An isoleucine near the end of the target chain lies in the middle of a hydrophobic patch, and side chains from the binder's first helix gather around it. The target is an RNA polymerase sigma-70 factor from Butyricimonas, possibly a single domain of it, and the binder is a 70-residue minibinder with three helices.

Target sequence: MDKSFNKRTSERIDFKRLFDLYYPRLILFAGKYLRDLNDVEDCVLESFSSLWENRKKIENPESVKSYLYSSVRNRCLNMLRHNQLRRIVDIENGMDIMDDTSVELSIIDSELHAMLLQAIRKLPEDARLVLELNTFERLKLHEIAQKMDISLNQVKALKTKALRELKKELGSKFLIISIIIKLL

Starting binder: SEKMRAKIAIIYHLALAAQAARKKGKSEEEIREELEKLADKLYEKYKKNGIKKSDVKEIVKETLEKLKEE

Predicted structure:
């Protein structure tokens, strides 16, 4: 495979893929610091703009992830300092926003949450609805059948299809999600 | 809650470690031993967040059970 081809022709494609992959994660992450959605989006978009401008200095995927999360965090903290909202965020969340452990927990939570949401959005609509009603609304399967005006067997088939497609989409991360559902 | 987030982080790390060990062809007993060692380290890291030893043991057990289903 031609390394020159992959680098030159896919540079804009690679950035779009990075944006699509990280934008929802970074939005959720920034939302842990900022309440105003416009501020959240501004921090995230400015971080992507900075990534683009500095792309020649960043050579591997792990450096991109680290760069984006650090940039967003720093921008959120700067905005909190400017608005003097830092003490309110700390009180409400019980979170030390300067603590490395709290940052790590926030990153993991944001990544898993976004991955789950993206996987759910790719499900067929009826399979997605059954999964959402059963998992988040905690309806029993016969209640879902009544609500959707379909047979119980059709609900069971849709749930099986939803779980199969979710497992396919999440890959190795499906194990993590299944354990979370069981223990929480 | 801070405890809940710590449990999710522990699940994340233990599940990834279990999958990596299985990919290397390690036996179920070898995987369990690796997870128990990692769980001890994660307990020390997150006990300040309300994590108890029973929490990490439960997560190891469930991780091993779910790994068999794959």
């Amino acid at each position: 495979m031609d390394k020159s081809f992959n680098k030159r022709t896919s540079e804009r494609i690679d950035f779009k893929r990075l944006f699509d992959l990280y934008y929802p994660r970074l939005i959720l992450f920034a939302g842990k610091y900022l309440r105003d959605l416009n501020d959240v989006e501004d921090c995230v978009l400015e971080s992507f703009s900075s990534l683009w401008e500095n792309r020649k200095k960043i050579e591997n995927p792990e450096s991109v992830k680290s760069y984006l999360y650090s940039s967003v965090r720093n921008r959120c903290l700067n905005m909190l300092r400017h608005n003097q909202l830092r003490r309110i965020v700390d009180i409400e969340n019980g979170m030390d926003i300067m603590d490395d452990t709290s940052v790590e927990l926030s990153i993991i939570d944001s990544e898993l949450h976004a991955m789950l949401l993206q996987a759910i959005r790719k499900l067929p609509e009826d399979a997605r609805l059954v999964l959402e009603l059963n998992t988040f609304e905690r309806l029993k399967l016969h209640e879902i059948a009544q609500k959707m005006d379909i047979s119980l067997n059709q609900v069971k088939a849709l749930k099986t299809k939803a779980l199969r497609e979710l497992k396919k989409e999440l890959g190795s991360k499906f194990l993590i999600i299944s354990i979370i559902i069981k223990l929480l | 809650s801070e405890k809940m987030r710590a449990k999710i982080a522990i699940i994340y790390h233990l599940a990834l470690a279990a999958q990596a060990a299985r990919k290397k062809g390690k036996s179920e007993e070898e995987i369990r031993e690796e997870l128990e060692k990692l769980a001890d380290k994660l307990y020390e890291k997150y006990k300040k967040n309300g994590i108890k030893k029973s929490d990490v043991k439960e997560i190891v057990k469930e991780t091993l059970e779910k790994l068999k289903e794959e």

That isoleucine is target Ile176, and its patch includes Leu175, Ile179, Ile180, Leu183 and Leu184. Binder helices 1 and 3 cover this surface. A second stretch of the target, from Asp99 to Leu112, mixes acidic and hydrophobic side chains and faces binder helices 1 and 2 and the loop after helix 2. All structures and binding changes here come from computation, and none was measured.

What happens when binder Glu2 goes to Met and Asn49 to Tyr? Glu2, in helix 1, has no steady partner, and Asn49, in the loop, only grazes target Thr101.

Result: Predicted binding is improved, and this variant becomes the current lead. Met2 rests on target Ser102, while Tyr49 hydrogen-bonds to target Asp99 and lies against Thr101 and Leu105. Binder Glu70 loses its contact with target Leu175. Both new side chains plausibly help by covering underused surface, but their shares cannot be separated.

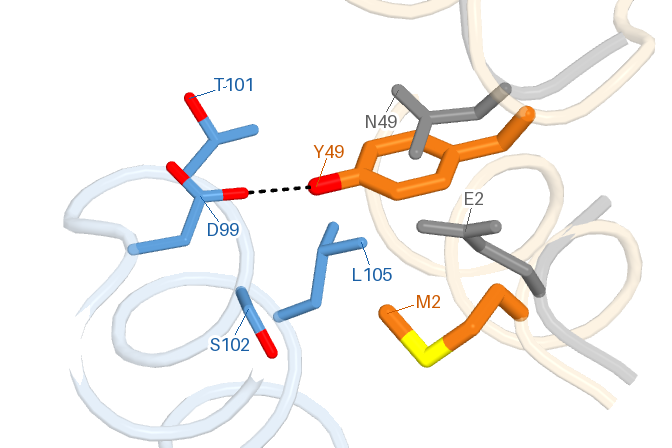
Asn49 to Tyr and Glu2 to Met, with old side chains in gray, new ones in orange, and target Asp99, Thr101, Ser102 and Leu105 in blue. The close-ups each come from a single predicted structure, whose polar contacts are dashed; a bond that most other predictions lack is treated as absent in the text.

What about Ile8 to Thr with Leu67 to Lys? Ile8, in helix 1, sits against target Ile180 and Leu184, and Leu67, in helix 3, brushes target Leu175.

Result: Predicted binding is greatly reduced, and the current lead stays. The variant has no reliable modelled placement, so its contacts are unknown. Both mutations put polar groups beside the hydrophobic patch, where burying them is probably costly.

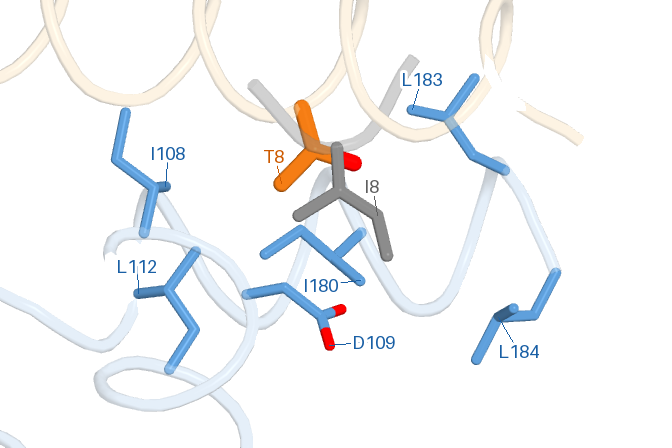
Ile8 to Thr among target Ile108, Leu112, Ile180 and Leu184.

How does the binder respond to Arg5 to Glu and Lys48 to Arg? Arg5, in helix 1, touches target Leu105 and sits near the like charge of target Lys32. Lys48, in the loop, forms a salt bridge with target Asp99 and touches Thr101.

Result: The variant takes over as the current lead, with improved predicted binding. Glu5 forms a salt bridge with target Lys32 and touches Leu105 and Asp109, despite sharing the latter's charge. Arg48 keeps the bridge to target Asp99, and binder Glu70 regains target Leu175. Turning repulsion into attraction at position 5 is a likely reason, though neither mutation is tested alone.

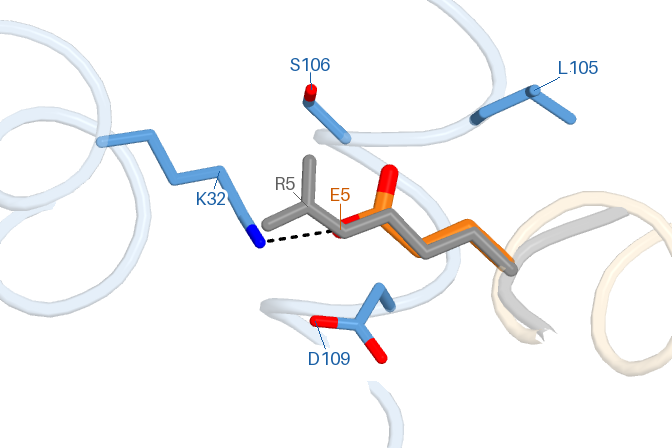
Arg5 to Glu beside target Lys32, Leu105, Ser106 and Asp109.

What follows from Ile8 to Leu and Tyr49 to Phe? Ile8 contacts target Ile180 and Leu184, while Tyr49 hydrogen-bonds to target Asp99 and covers Thr101 and Leu105.

Result: Predicted binding is essentially unchanged, and neither mutation is kept. Leu8 retains target Ile180, and Phe49 keeps the ring contacts without the hydrogen bond. Binder Met4 replaces Lys7 against target Leu184. This suggests that hydrophobic bulk matters more here than exact shape or the tyrosine hydroxyl.

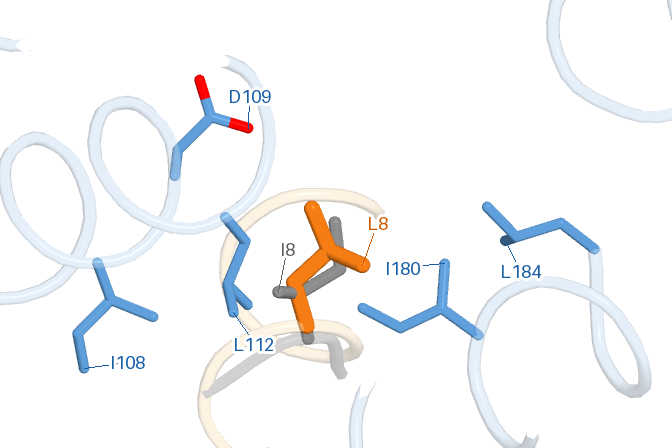
Ile8 to Leu with target Ile108, Leu112, Ile180 and Leu184.

What do Tyr12 to Phe and Tyr46 to Leu do? Tyr12, in helix 1, spans both target stretches, touching Ile108, Leu112 and Ile176. Tyr46, in helix 2, lies on target Thr101 and Leu105 and hydrogen-bonds to Glu104.

Result: Predicted binding is sharply reduced, so both are dropped. No dependable complex emerges. The loss of either hydroxyl, or of the broad ring at position 46, could be responsible.

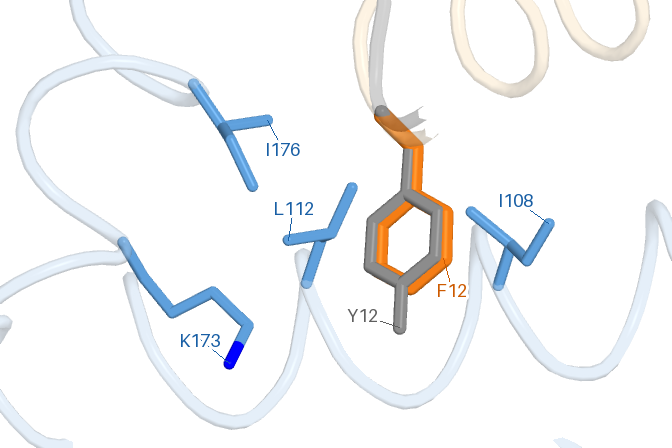
Tyr12 to Phe, laid onto the earlier design's pose, with target Ile108, Leu112, Lys173 and Ile176.

How does Glu5 to Asp fare with Ala15 to Leu? Glu5 pairs with target Lys32 and touches Leu105 and Asp109. Ala15, further along helix 1, nestles against target Leu175 and Ile176.

Result: The current lead stands, as predicted binding is much reduced. The binder's position becomes uncertain. The shorter Asp may reach target Lys32 poorly, or Leu may be too large for the alanine's space.

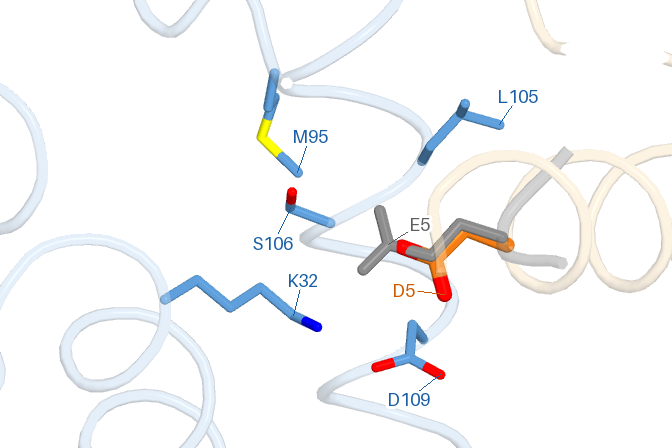
Glu5 to Asp near target Lys32, Met95, Leu105 and Asp109.

What if Ala15 to Leu comes with Met4 to Ala? Ala15 meets target Leu175 and Ile176, and Met4, in helix 1, only skims target Leu184.

Result: Predicted binding is again greatly reduced, and the variant is set aside. Ala4 still skims target Leu184, and Leu15 adds target Ile179 to its contacts. However, binder Leu16 loses target Ile176, and binder Gln19 loses both target Leu175 and its hydrogen bond to the Ser172 backbone. Leu15 probably wedges the helix away, gaining contact at its neighbours' expense.

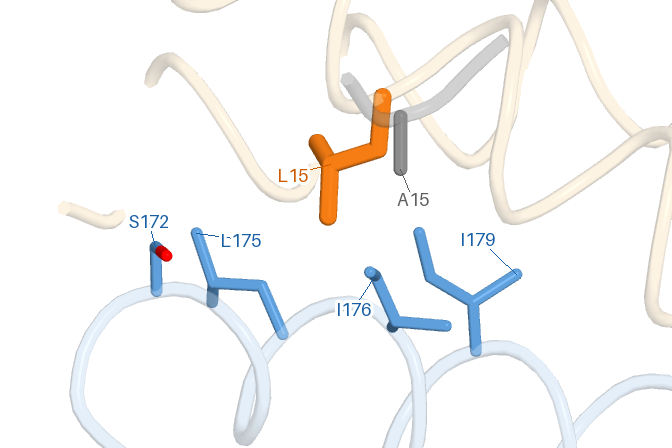
Ala15 to Leu facing target Ser172, Leu175, Ile176 and Ile179.

What comes of Ala9 to Leu with Tyr49 to Phe? Ala9, in helix 1, lightly touches target Leu105 and Ile108, and Tyr49 engages target Asp99, Thr101 and Leu105.

Result: Neither is kept, because predicted binding is strongly reduced. There is no trustworthy arrangement to inspect. Since Phe49 was tolerated in an earlier variant, crowding by Leu9 is the likelier cause.

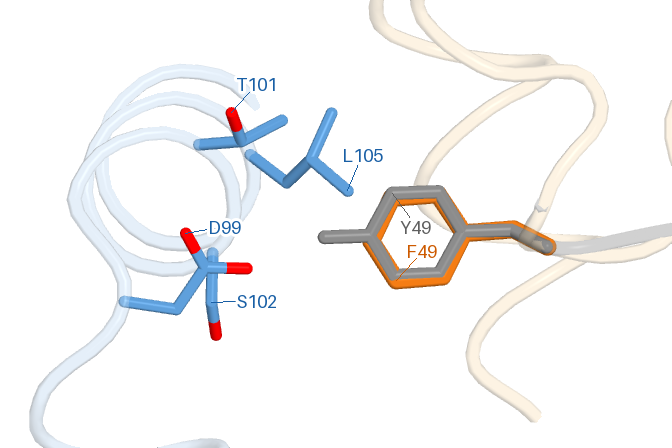
Tyr49 to Phe, laid onto the earlier design's pose, with target Asp99, Thr101, Ser102 and Leu105.

What is the effect of Ile11 to Leu and Glu62 to Asn? Ile11, in helix 1, fits against target Ile176, Ile179 and Ile180. Glu62, in helix 3, lies along target Ile179, Lys182 and Leu183.

Result: Predicted binding is heavily reduced, and the current lead remains. The docking is unclear. Leu matches Ile in size but branches differently and may fit this cluster badly, while the shorter Asn may give up helix 3 contacts.

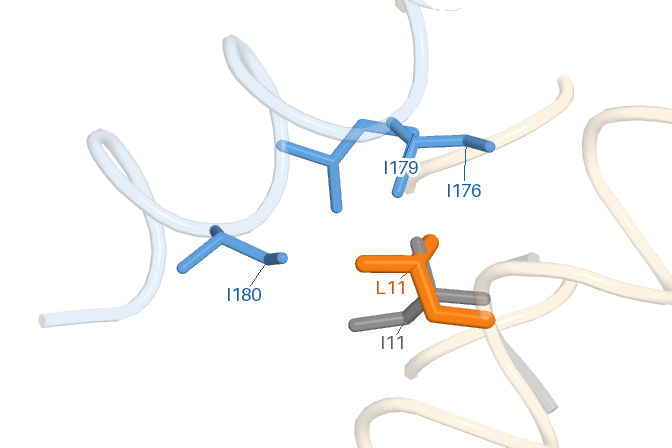
Ile11 to Leu against target Ile176, Ile179 and Ile180.

And Ile11 to Leu with Glu58 to Ala? Ile11 has the same isoleucine partners, and Glu58, in helix 3, leans on target Leu183.

Result: This pair is also discarded, with predicted binding far reduced and no settled placement. Suspicion grows around the shared Leu11, although the loss of Glu58 may contribute.

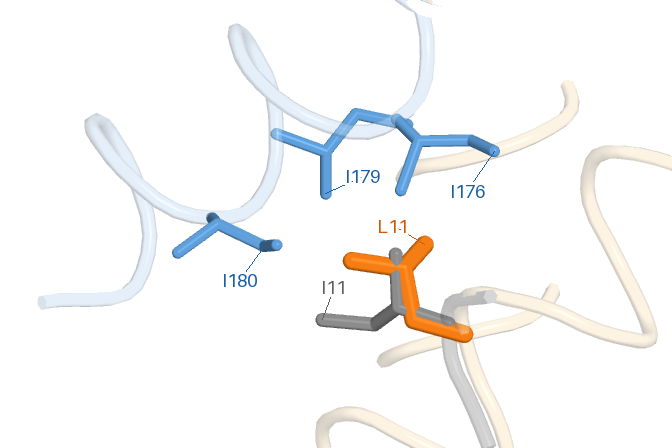
Target Ile176, Ile179 and Ile180 around the Ile11 to Leu mutation.

How do Leu16 to Met and Gln19 to Tyr play out? Both are in helix 1, where Leu16 contacts target Ile176, and Gln19 hydrogen-bonds to the target Ser172 backbone and touches Leu175.

Result: Predicted binding is markedly reduced, and the current lead holds. New contacts cannot be assigned. A rigid Tyr probably cannot reproduce the glutamine's hydrogen bond, and flexible Met may sit less snugly than Leu.

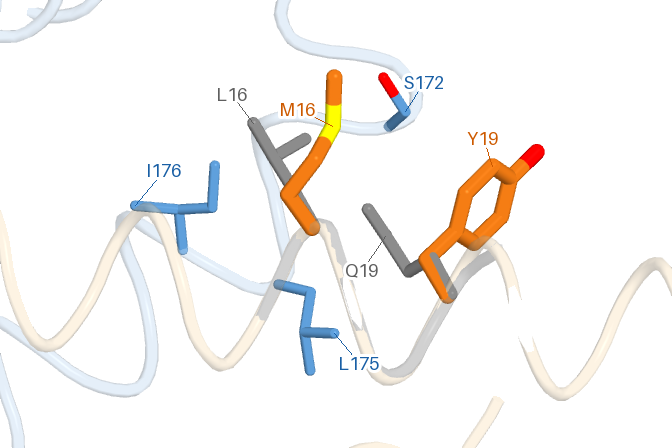
Leu16 to Met and Gln19 to Tyr, laid onto the earlier design's pose, with target Ser172, Leu175 and Ile176.

What happens in helix 3 with Thr63 to Ile and Lys66 to Ser? Thr63 touches target Ile179, and Lys66 runs along target Ser178 and Ile179.

Result: Predicted binding is about the same, so the variant is not adopted. Ile63 keeps target Ile179, Ser66 only grazes Leu175 and Ile179, and binder Ala15 and Glu70 lose target Leu175. These positions may be tolerant, or a gain from Ile could offset a loss from Ser.

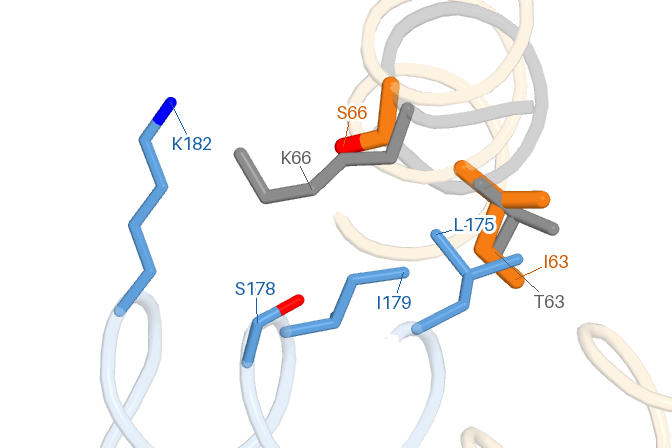
Lys66 to Ser and Thr63 to Ile beside target Leu175, Ser178, Ile179 and Lys182.

What about Ala9 to Glu and Lys66 to Asn? Ala9 sits just within reach of target Leu105 and Ile108, and Lys66 contacts target Ser178 and Ile179.

Result: Predicted binding is greatly reduced, and both are dropped. The modelled complex is unreliable. Position 66 has already accepted a small polar residue, so a larger, charged group at position 9, beside hydrophobic target residues, is the likelier problem.

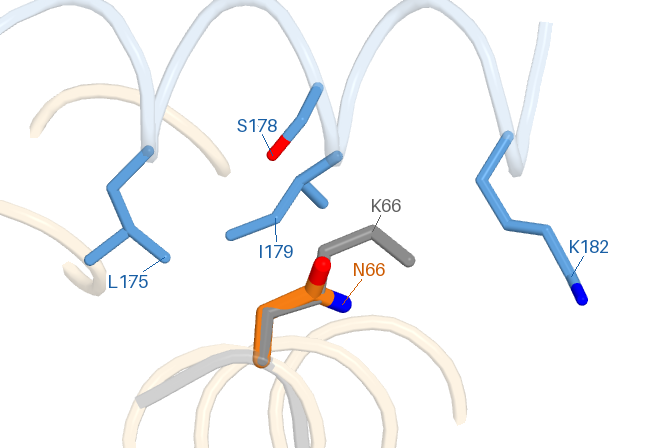
Lys66 to Asn, laid onto the earlier design's pose, with target Leu175, Ser178, Ile179 and Lys182.

What do His13 to Tyr and Ala15 to Gly do in helix 1? His13 makes only glancing contact with target Glu104 and Ile108, and Ala15 rests on target Leu175 and Ile176.

Result: Predicted binding is improved, making this variant the current lead. Tyr13 hydrogen-bonds to target Glu104 and lies against Ile108. Gly15 hardly touches the target, and binder Lys66 and Leu67 now meet target Leu175 as binder Gln19 leaves it. The tyrosine's longer reach may explain the gain, and Gly may let the helices settle closer, but neither is isolated.

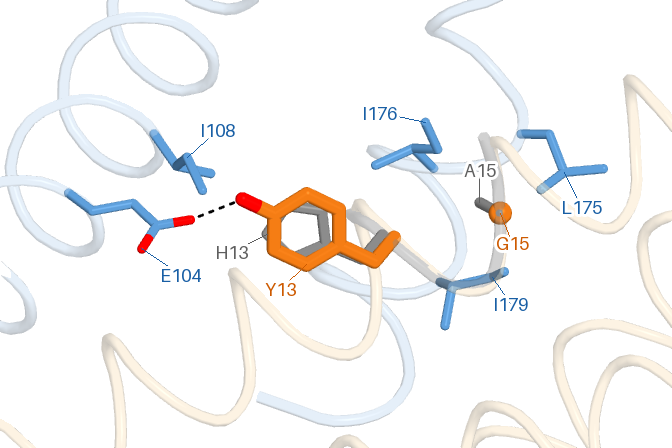
His13 to Tyr and Ala15 to Gly with target Glu104, Ile108, Leu175, Ile176 and Ile179.

What follows from Met4 to Leu and Ile59 to Phe? Met4 brushes target Leu184, and Ile59, in helix 3, presses on target Leu183.

Result: With predicted binding steeply reduced, the current lead stays. No clear binding arrangement is found. The bulky Phe may disturb the fit at target Leu183 or within the binder, though a role for Leu4 cannot be excluded.

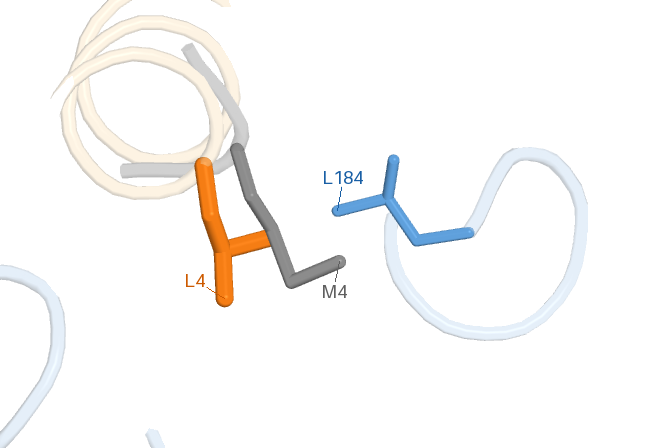
Met4 to Leu, laid onto the earlier design's pose, beside target Leu184.

How does the binder respond to Tyr13 to Leu and Tyr46 to Asn? Tyr13 hydrogen-bonds to target Glu104 and touches Ile108, while Tyr46 covers target Thr101 and Leu105.

Result: Predicted binding is severely reduced, and neither is carried forward. The placement is too uncertain to show contacts. Removing both rings probably strips much of the cover from this target helix, along with a hydrogen bond.

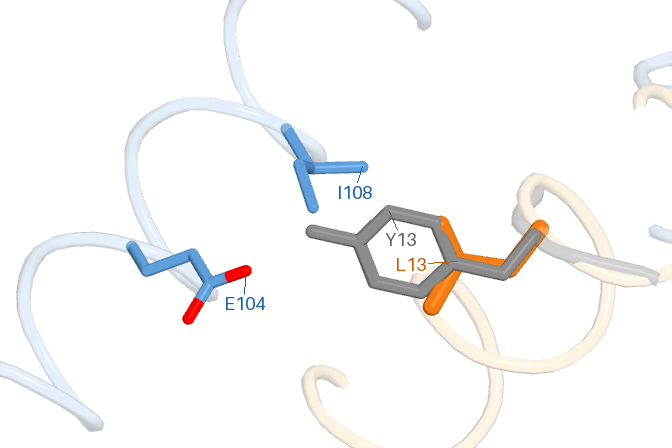
Tyr13 to Leu, laid onto the earlier design's pose, with target Glu104 and Ile108.

What comes of Ile11 to Leu with Leu16 to Asp? Both original residues touch target Ile176, and Ile11 also meets target Ile179 and Ile180.

Result: The variant is set aside, its predicted binding greatly reduced and its position unresolved. Asp would bring a charge to the hydrophobic patch, but every variant carrying Leu11 fares poorly, so the separate cost of Asp16 is unknown.

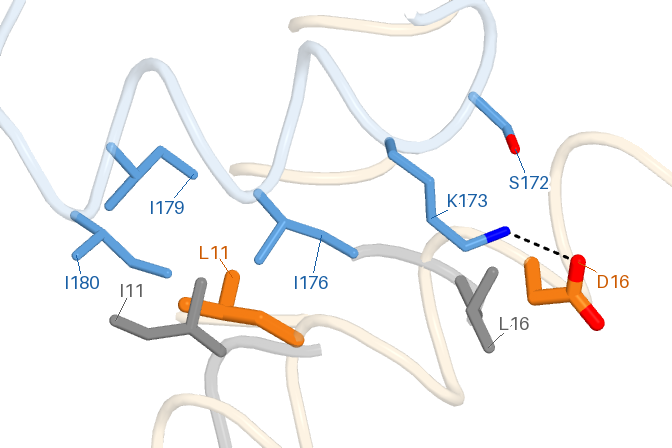
Ile11 to Leu and Leu16 to Asp with target Ser172, Lys173, Ile176, Ile179 and Ile180.

The best design overall carries Glu2 to Met, Arg5 to Glu, His13 to Tyr, Ala15 to Gly, Lys48 to Arg and Asn49 to Tyr. Its predicted binding is greatly improved over the start, and its interface is modelled with confidence.

Final binder: SMKMEAKIAIIYYLGLAAQAARKKGKSEEEIREELEKLADKLYEKYKRYGIKKSDVKEIVKETLEKLKEE

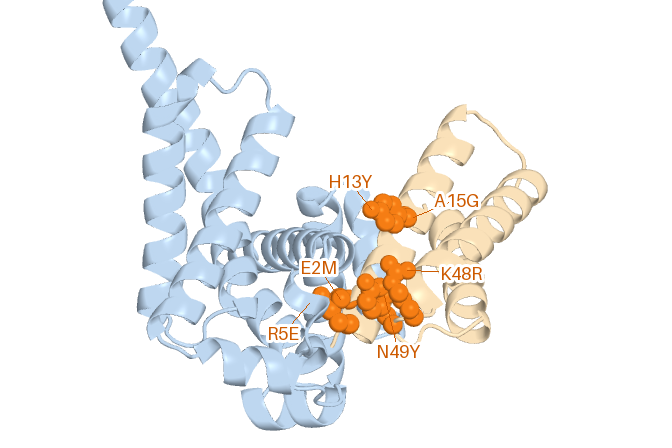
The whole final complex, with the target in pale blue, the binder in pale orange and side chains that differ from the start as orange spheres.

The predictions favor a binder whose first helix lays Ile8, Ile11, Tyr12 and Leu16 across the hydrophobic surface around target Ile176 and Ile180, with Gln19 bonding to the target Ser172 backbone. Position 8 appears to accept Leu, whereas position 11 seems to need the shape of Ile. Helix 3 adds cover over target Leu175, Ile179 and Leu183, with some apparent freedom at positions 63 and 66.

On the other target stretch, they favor aromatic rings at binder positions 13, 46 and 49, which cover target Thr101, Leu105 and Ile108 and can offer hydroxyls to Glu104 and Asp99. Glu at position 5 complements target Lys32, and Met2 and Arg48 add contacts at the edge.

They favor keeping binder positions 9 and 15 small, and they weigh against polar or charged replacements for the hydrophobic residues of helix 1, a bulky ring at position 59, and loss of the ring at position 46. Because every mutation comes paired with another, each of these preferences remains an inference.